Nanobody variants against a LytTR-type domain

A tryptophan sits on one strand of our target, with two arginines nearby, offering a binder both a broad aromatic face and positive charge. The target is an HTH LytTR-type domain-containing protein from Paenibacillaceae, and the binder is a 123-residue nanobody.

Here is the target sequence: MMNVGLEERGVYEDLNPYETYFFKIGAHGLVCFHGRNYSIKQRLSAEQTSKLISDPRFYRISTNCYVNLTQVSEIRDNVVWFRDERHGIKTISVPRRNLEQLKRLIPSQRGKVTAGVN

And here is the starting nanobody: DVQLVESGGGLVQPGGSLRLSCAASGFTISSVIMSWFRQAPGKEREFIGAIAGERGFKYYADSEKGRFTISRDNSKNTLYLQMNSLRPEDTAVYYCAARYVLTYDDDDDEVYWGQGTLVTVSS

Co-folded model of the target and the binder:
């Protein structure tokens, strides 16, 4: 079974942006949502985009990239891990300058956040 | 040319053991997330576990505790799945997969799949 693209497009029916792992804002309102088994582009209005990026669940890691704090499984070094029991693991690296604040914002009950110096 | 080739599947009796291999070419397995999945007849593909990073951090699905062990040999660029105490419900096609660690500037989110290897657990 050879590579057939980024991942199976077997119609992931969950269109709720607040369940995505992270998203990237492109030109002209085009937002790419990366979820547990999908990478989907959707065109959002300026109002929709503003509401999305202002939600406290999302943490900005670059000019146009936002991580969903509620979906993070753990952080190791400068890499954020998203884990799904059925679909496996997806990751994204973050700038090291953002690591300490990002770790502080992740619920400590996950047990994966390093409390010491990085 | 990225390629993943699974091997080691076959017929095994309940309680038996089997080691699956996944030979990778076109990339270095220690630089990506290497995973095992399986798909039983009539079921959706399910995650078994993964090994990632230079230090080889291992993660297993909660449902697959204790019987399966993921390992890799970086000098052979090969991923392994050791399966012990096999049961008829472990009958499935087993797949390895590779996913790169994305950067915040990278738009490519590619997963590479092997062709799969059939494991049949039957008396």

Every structure and change in binding I'll describe was computed, and none was measured in the lab. Numbering runs sequentially along each chain, not by an antibody scheme. Edited residues always belong to the nanobody, and their contact partners to the target. Each mutant was made from, and compared with, the best design so far, which I'll call the parent.

The first mutant changed threonine 103 to leucine in CDR3, where the threonine only grazed Lys24, Ile92 and Ser93. I'd call this edit neutral for predicted binding. Leu103 hydrogen-bonded to Lys24 through its backbone, while the nanobody's Leu102 lost a hydrogen bond to Ser93. The larger side chain seemed to add nothing.

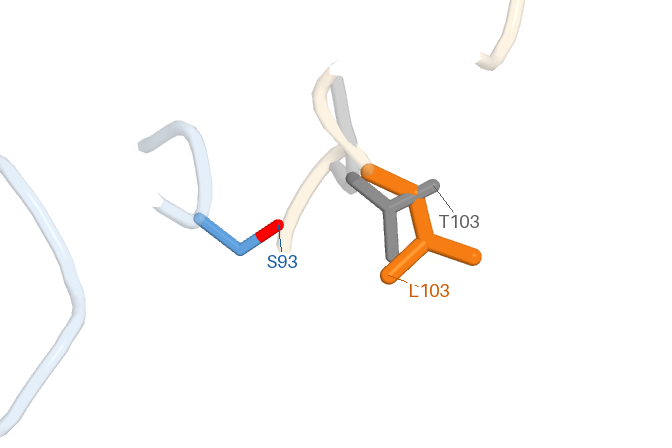
Threonine 103 to leucine beside target Ser93, with the old side chain gray, the new one orange and the target blue. Throughout, dashed lines are the polar contacts of just the one model drawn; some don't hold up in repeat predictions, and the text doesn't count them.

Next came leucine 102 to tyrosine with tyrosine 112 to histidine. Leu102 lay against Phe22 and Ile92 and paired its backbone with Ser93; Tyr112 had no lasting contact. All told, this variant was predicted to bind much like the parent. Tyr102 kept those partners and added His34 and a backbone pairing with Thr91, to no evident advantage.

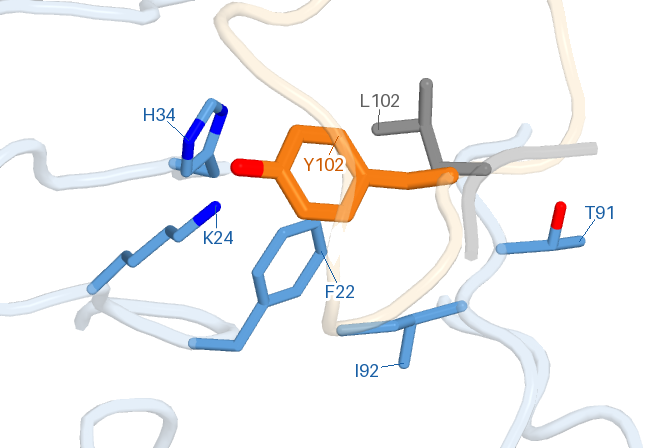
Leucine 102 to tyrosine among target Phe22, His34, Thr91 and Ile92.

Another CDR3 mutant combined tyrosine 100 to leucine with aspartate 109 to tyrosine. Tyr100 brushed Thr91, while Asp109 touched Leu6, hydrogen-bonded to Ser39 and formed a salt bridge with Lys90. With both edits, the complex was expected to be less stable. Leu100 made no lasting contact, Tyr109 merely grazed His34, and the nanobody's Phe47 and Tyr59 lost hold of Ile89 and Glu74, respectively. The disturbance apparently spread, though I can't say from which edit.

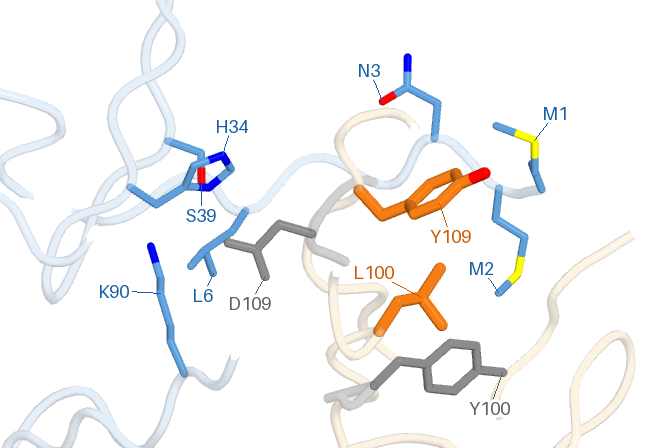
Aspartate 109 to tyrosine and tyrosine 100 to leucine, with target Leu6, His34, Ser39 and Lys90.

Then came aspartate 109 to histidine alone, replacing that same partner of Lys90. I'd call it a draw for modelled binding. His109 had no steady contact, so the salt bridge looked dispensable, perhaps because the aspartate had also sat near the negative charge of Glu7.

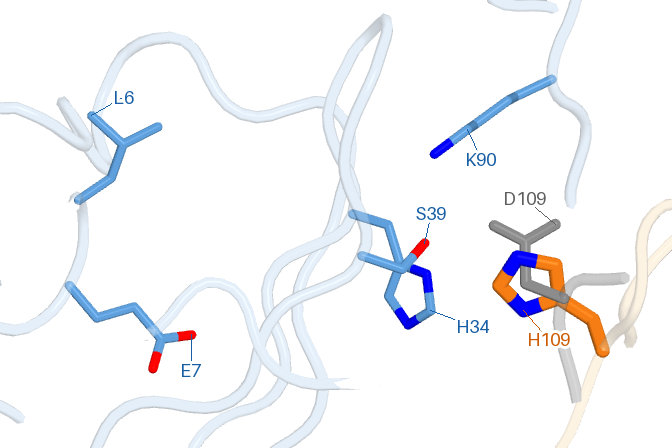
Aspartate 109 to histidine near target Glu7, Ser39 and Lys90.

Threonine 103 to proline was paired with glutamate 110 to glycine. Both old residues touched the target lightly, Glu110 at Asn3. Overall, predicted binding hardly moved. Pro103 made a backbone hydrogen bond to Lys24, as leucine had, and the nanobody's Tyr104 gained contact with Ser93. Neither original side chain seemed to carry much.

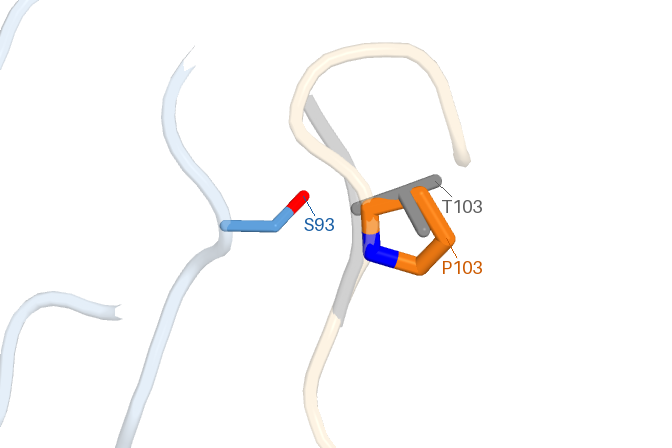
Threonine 103 to proline beside target Ser93.

The next mutant changed alanine 50 to isoleucine in CDR2 and aspartate 109 to isoleucine. Ala50 just reached Ile89, and Asp109 bridged to Lys90. With these edits, the computed complex was far less stable. No reliable binding arrangement emerged, so contacts can't explain it. Since histidine was tolerated at 109, I suspect crowding at 50, but that edit was never tested alone.

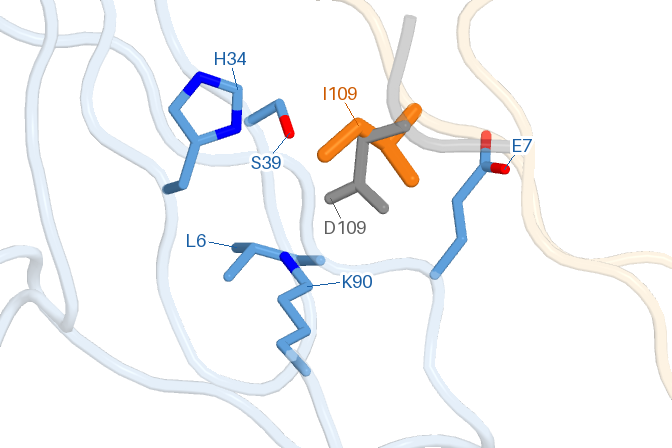
Aspartate 109 to isoleucine, with target Leu6, Ser39 and Lys90.

Leucine 102 to histidine came with threonine 103 to serine, altering the residue against Phe22 and Ile92 and its lightly engaged neighbor. I'd call the pair neutral in the predictions. His102 kept that packing and paired with the backbones of Thr91 and Ser93, while the backbone of Ser103 bonded to Lys24. Main-chain bonds can survive many side-chain swaps, which probably explained the tolerance.

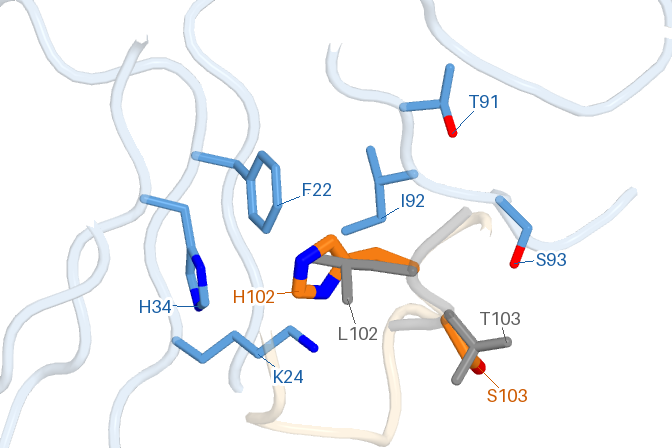
Leucine 102 to histidine and threonine 103 to serine, with target Phe22, Lys24, Ile92 and Ser93.

Leucine 102 to glutamine with aspartate 109 to serine again replaced the partners of Phe22 and Lys90. On balance, this variant was expected to bind about as well as the parent. Gln102 preserved the packing and backbone pairing and hydrogen-bonded to Lys24, while Ser109 only skimmed His34. Once more, the aspartate appeared optional.

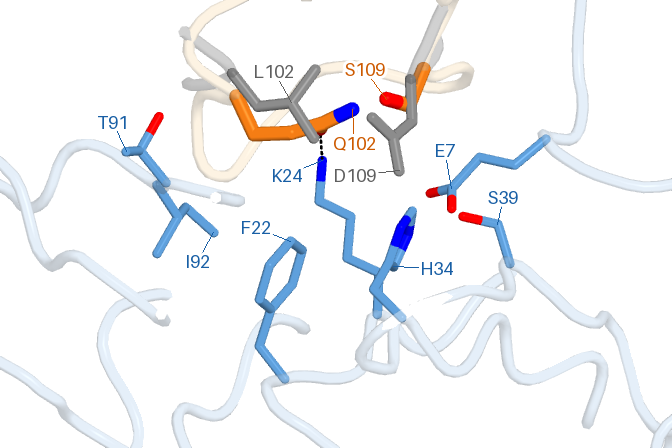
Leucine 102 to glutamine and aspartate 109 to serine, with target Phe22, Lys24, His34 and Ser39.

Leucine 102 to alanine was combined with tyrosine 104 to isoleucine. Leu102 rested on Phe22 and Ile92; Tyr104 lay against Ile61, Ser62 and Pro95, its backbone bonded to Lys24. With these edits, the complex was predicted to be more stable, and this mutant became the parent. Both smaller residues kept their packing partners, and Ala102 added backbone pairing with Thr91, although Ile104 lacked the Lys24 bond. Compact side chains may have let the loop settle better, but I can't divide the credit.

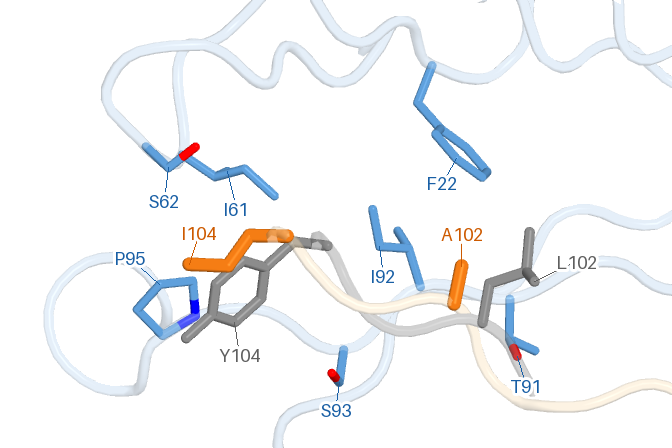
Tyrosine 104 to isoleucine and leucine 102 to alanine, with target Phe22, Ile61, Ile92 and Pro95.

In CDR2, alanine 52 to glycine removed a methyl group that rested on Trp81, the tryptophan I began with. I'd call this edit a winner for predicted binding, and it was carried forward. Gly52 scarcely touched the ring, but the nanobody's Ile33 now packed against it, and its Val101 against Thr91. My reading is that the methyl had held the surfaces slightly apart, so giving up one contact allowed others.

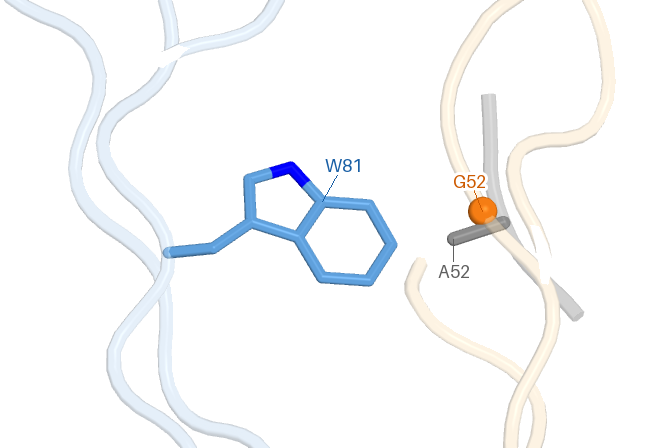
Alanine 52 to glycine beside target Trp81.

Next were alanine 102 to isoleucine and glutamate 110 to arginine. Ala102 touched Phe22 and Ile92, and Glu110 had no steady partner. All told, the modelled variant bound about the same. Ile102 also reached Lys90, Arg110 found no partner, and salt bridges shifted elsewhere. Extra bulk at 102 apparently bought little.

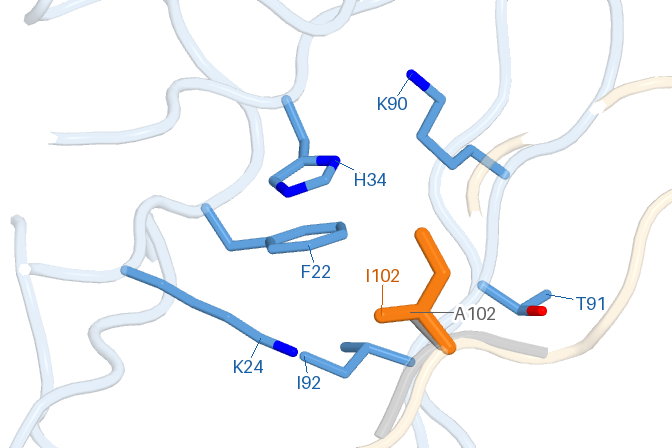
Alanine 102 to isoleucine among target Phe22, Lys90 and Ile92.

Phenylalanine 57 to valine came with alanine 102 to valine. In CDR2, Phe57 lay against Arg76 and Trp81, while Ala102 sat on Phe22 and Ile92. Given both edits, the complex was expected to be less stable. Val102 kept the alanine's contacts, but Val57 retained only Arg76. As 102 had accepted so much, losing the aromatic contact with Trp81 was the likelier cause.

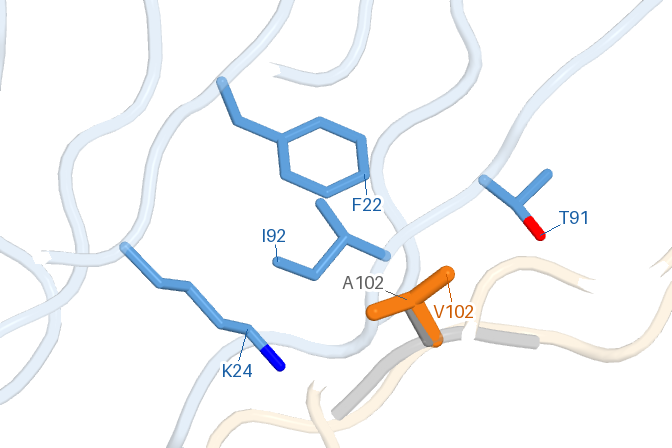
Alanine 102 to valine among target Phe22, Thr91 and Ile92.

Valine 32 to leucine in CDR1 was paired with tyrosine 59 to glutamate in CDR2. Val32 had no lasting contact, and Tyr59 leaned on Arg83 and Ile89. I'd call this pair a winner for computed binding, and it became the parent. Leu32 still had no partner, but Glu59 formed salt bridges with Arg76 and Arg83 and packed against Trp81 and Ile89. A negative charge between the arginines plausibly drove the gain, though the edits weren't separated.

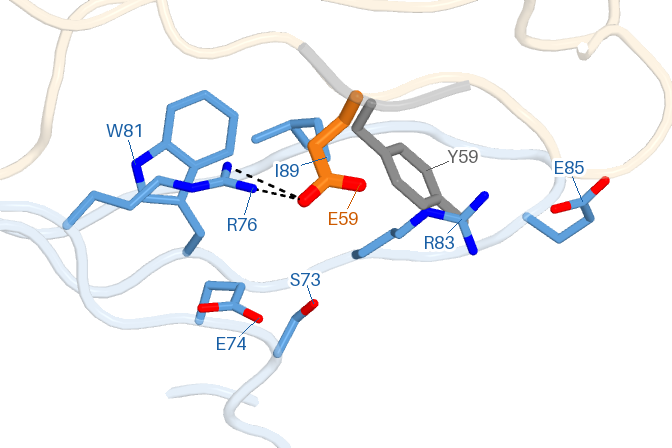
Tyrosine 59 to glutamate among target Arg76, Trp81, Arg83 and Ile89.

Glycine 52 to isoleucine and glutamate 59 to glutamine then replaced the residue grazing Trp81 and the one bridging the arginines. Altogether, this variant was predicted to bind far more weakly. Gln59 hydrogen-bonded to Glu74 and Arg83 but had no charge for salt bridges. Ile52 lay on Trp81 and Ile89, while the nanobody's Ile33 lost the former and Ala50 the latter. Both crowding and lost charge may have mattered.

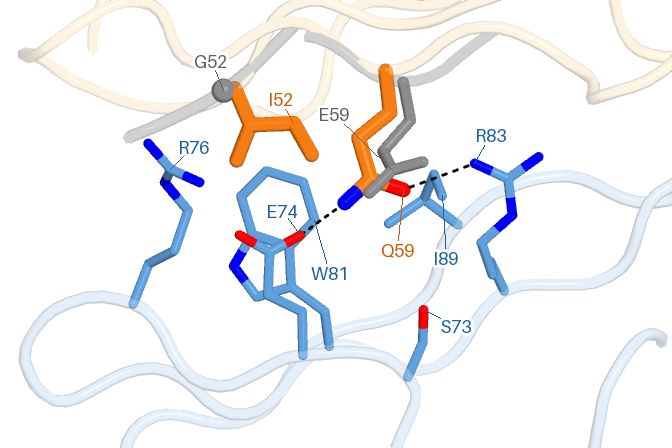
Glutamate 59 to glutamine and glycine 52 to isoleucine, with target Glu74, Arg76, Trp81 and Arg83.

At those same sites by Trp81 and the arginines, glycine 52 to alanine and glutamate 59 to tyrosine restored the starting residues. With this pair, the modelled complex was far less stable. Both touched Trp81, but the glutamate's salt bridges were gone and the nanobody's Ile33 again left the ring. Leu32 remained in the nanobody, which suggested it couldn't sustain the gain alone.

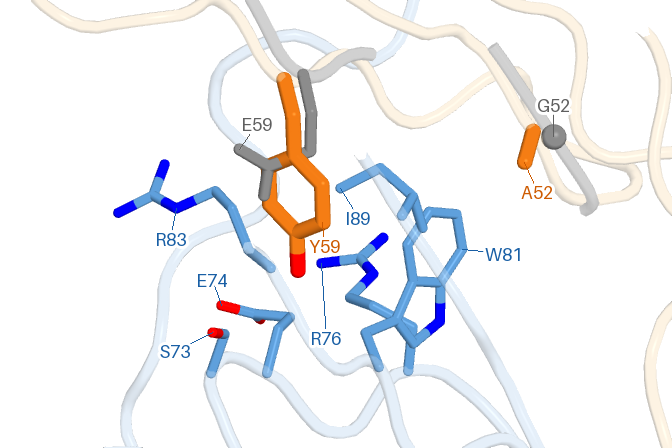
Glutamate 59 to tyrosine and glycine 52 to alanine, with target Arg76, Trp81, Arg83 and Ile89.

Arginine 55 to tyrosine came with glutamate 59 to leucine. In CDR2, Arg55 formed a salt bridge with Asp77, as Glu59 did with the arginines. I'd call this pair a heavy loser for predicted binding. The nanobody docked differently, with Tyr55 on Tyr18 and Leu59 against Pro56, Leu69 and Leu105. The charge pairs had probably helped fix its position.

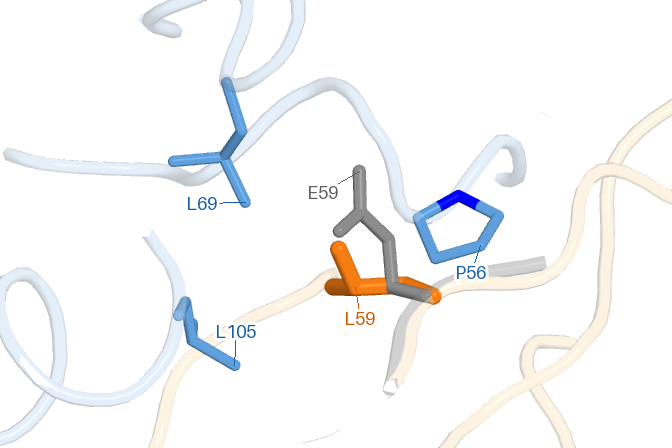
Glutamate 59 to leucine, with the old binder laid onto the new pose near target Pro56, Leu69 and Leu105.

The best design overall therefore carried Leu32, Gly52, Glu59, Ala102 and Ile104. It was predicted to bind far better than the start, through a confidently modelled interface.

Here is its sequence: DVQLVESGGGLVQPGGSLRLSCAASGFTISSLIMSWFRQAPGKEREFIGAIGGERGFKEYADSEKGRFTISRDNSKNTLYLQMNSLRPEDTAVYYCAARYVATIDDDDDEVYWGQGTLVTVSS

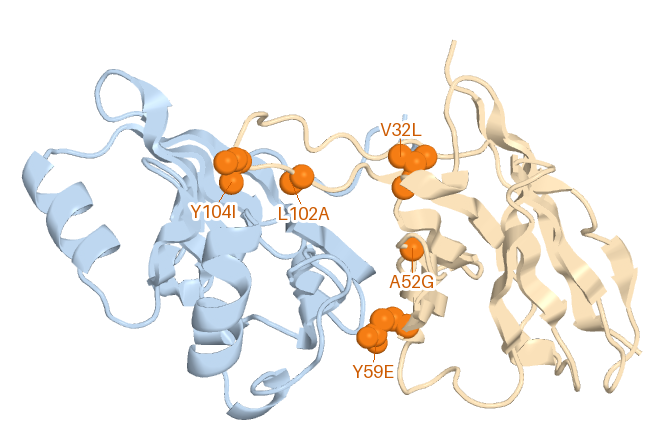
The whole final complex, with the target pale blue, the nanobody pale orange and side chains that differ from the start as orange spheres.

So what does this target want? The predictions favored a close fit around its Trp81, with the nanobody supplying glycine at 52, an aromatic ring at 57 and hydrophobic packing from Ile33. They favored complementary charges alongside: glutamate at 59 for the target's Arg76 and Arg83 and, less certainly, arginine at 55 for its Asp77. The nanobody's framework Phe47, never edited, covered the stretch from the target's Glu85 to Ile89.

In CDR3, the predictions favored backbone pairing from position 102 to the target's Thr91 and Ser93. Many side chains served there, and alanine together with isoleucine at 104 did best. Nanobody positions 103 and 110 were forgiving, and 109 accepted histidine or serine. What the predictions advised against, mostly on the evidence of paired edits, was bulk at 50 or 52, losing the ring at 57, and an uncharged residue at 59.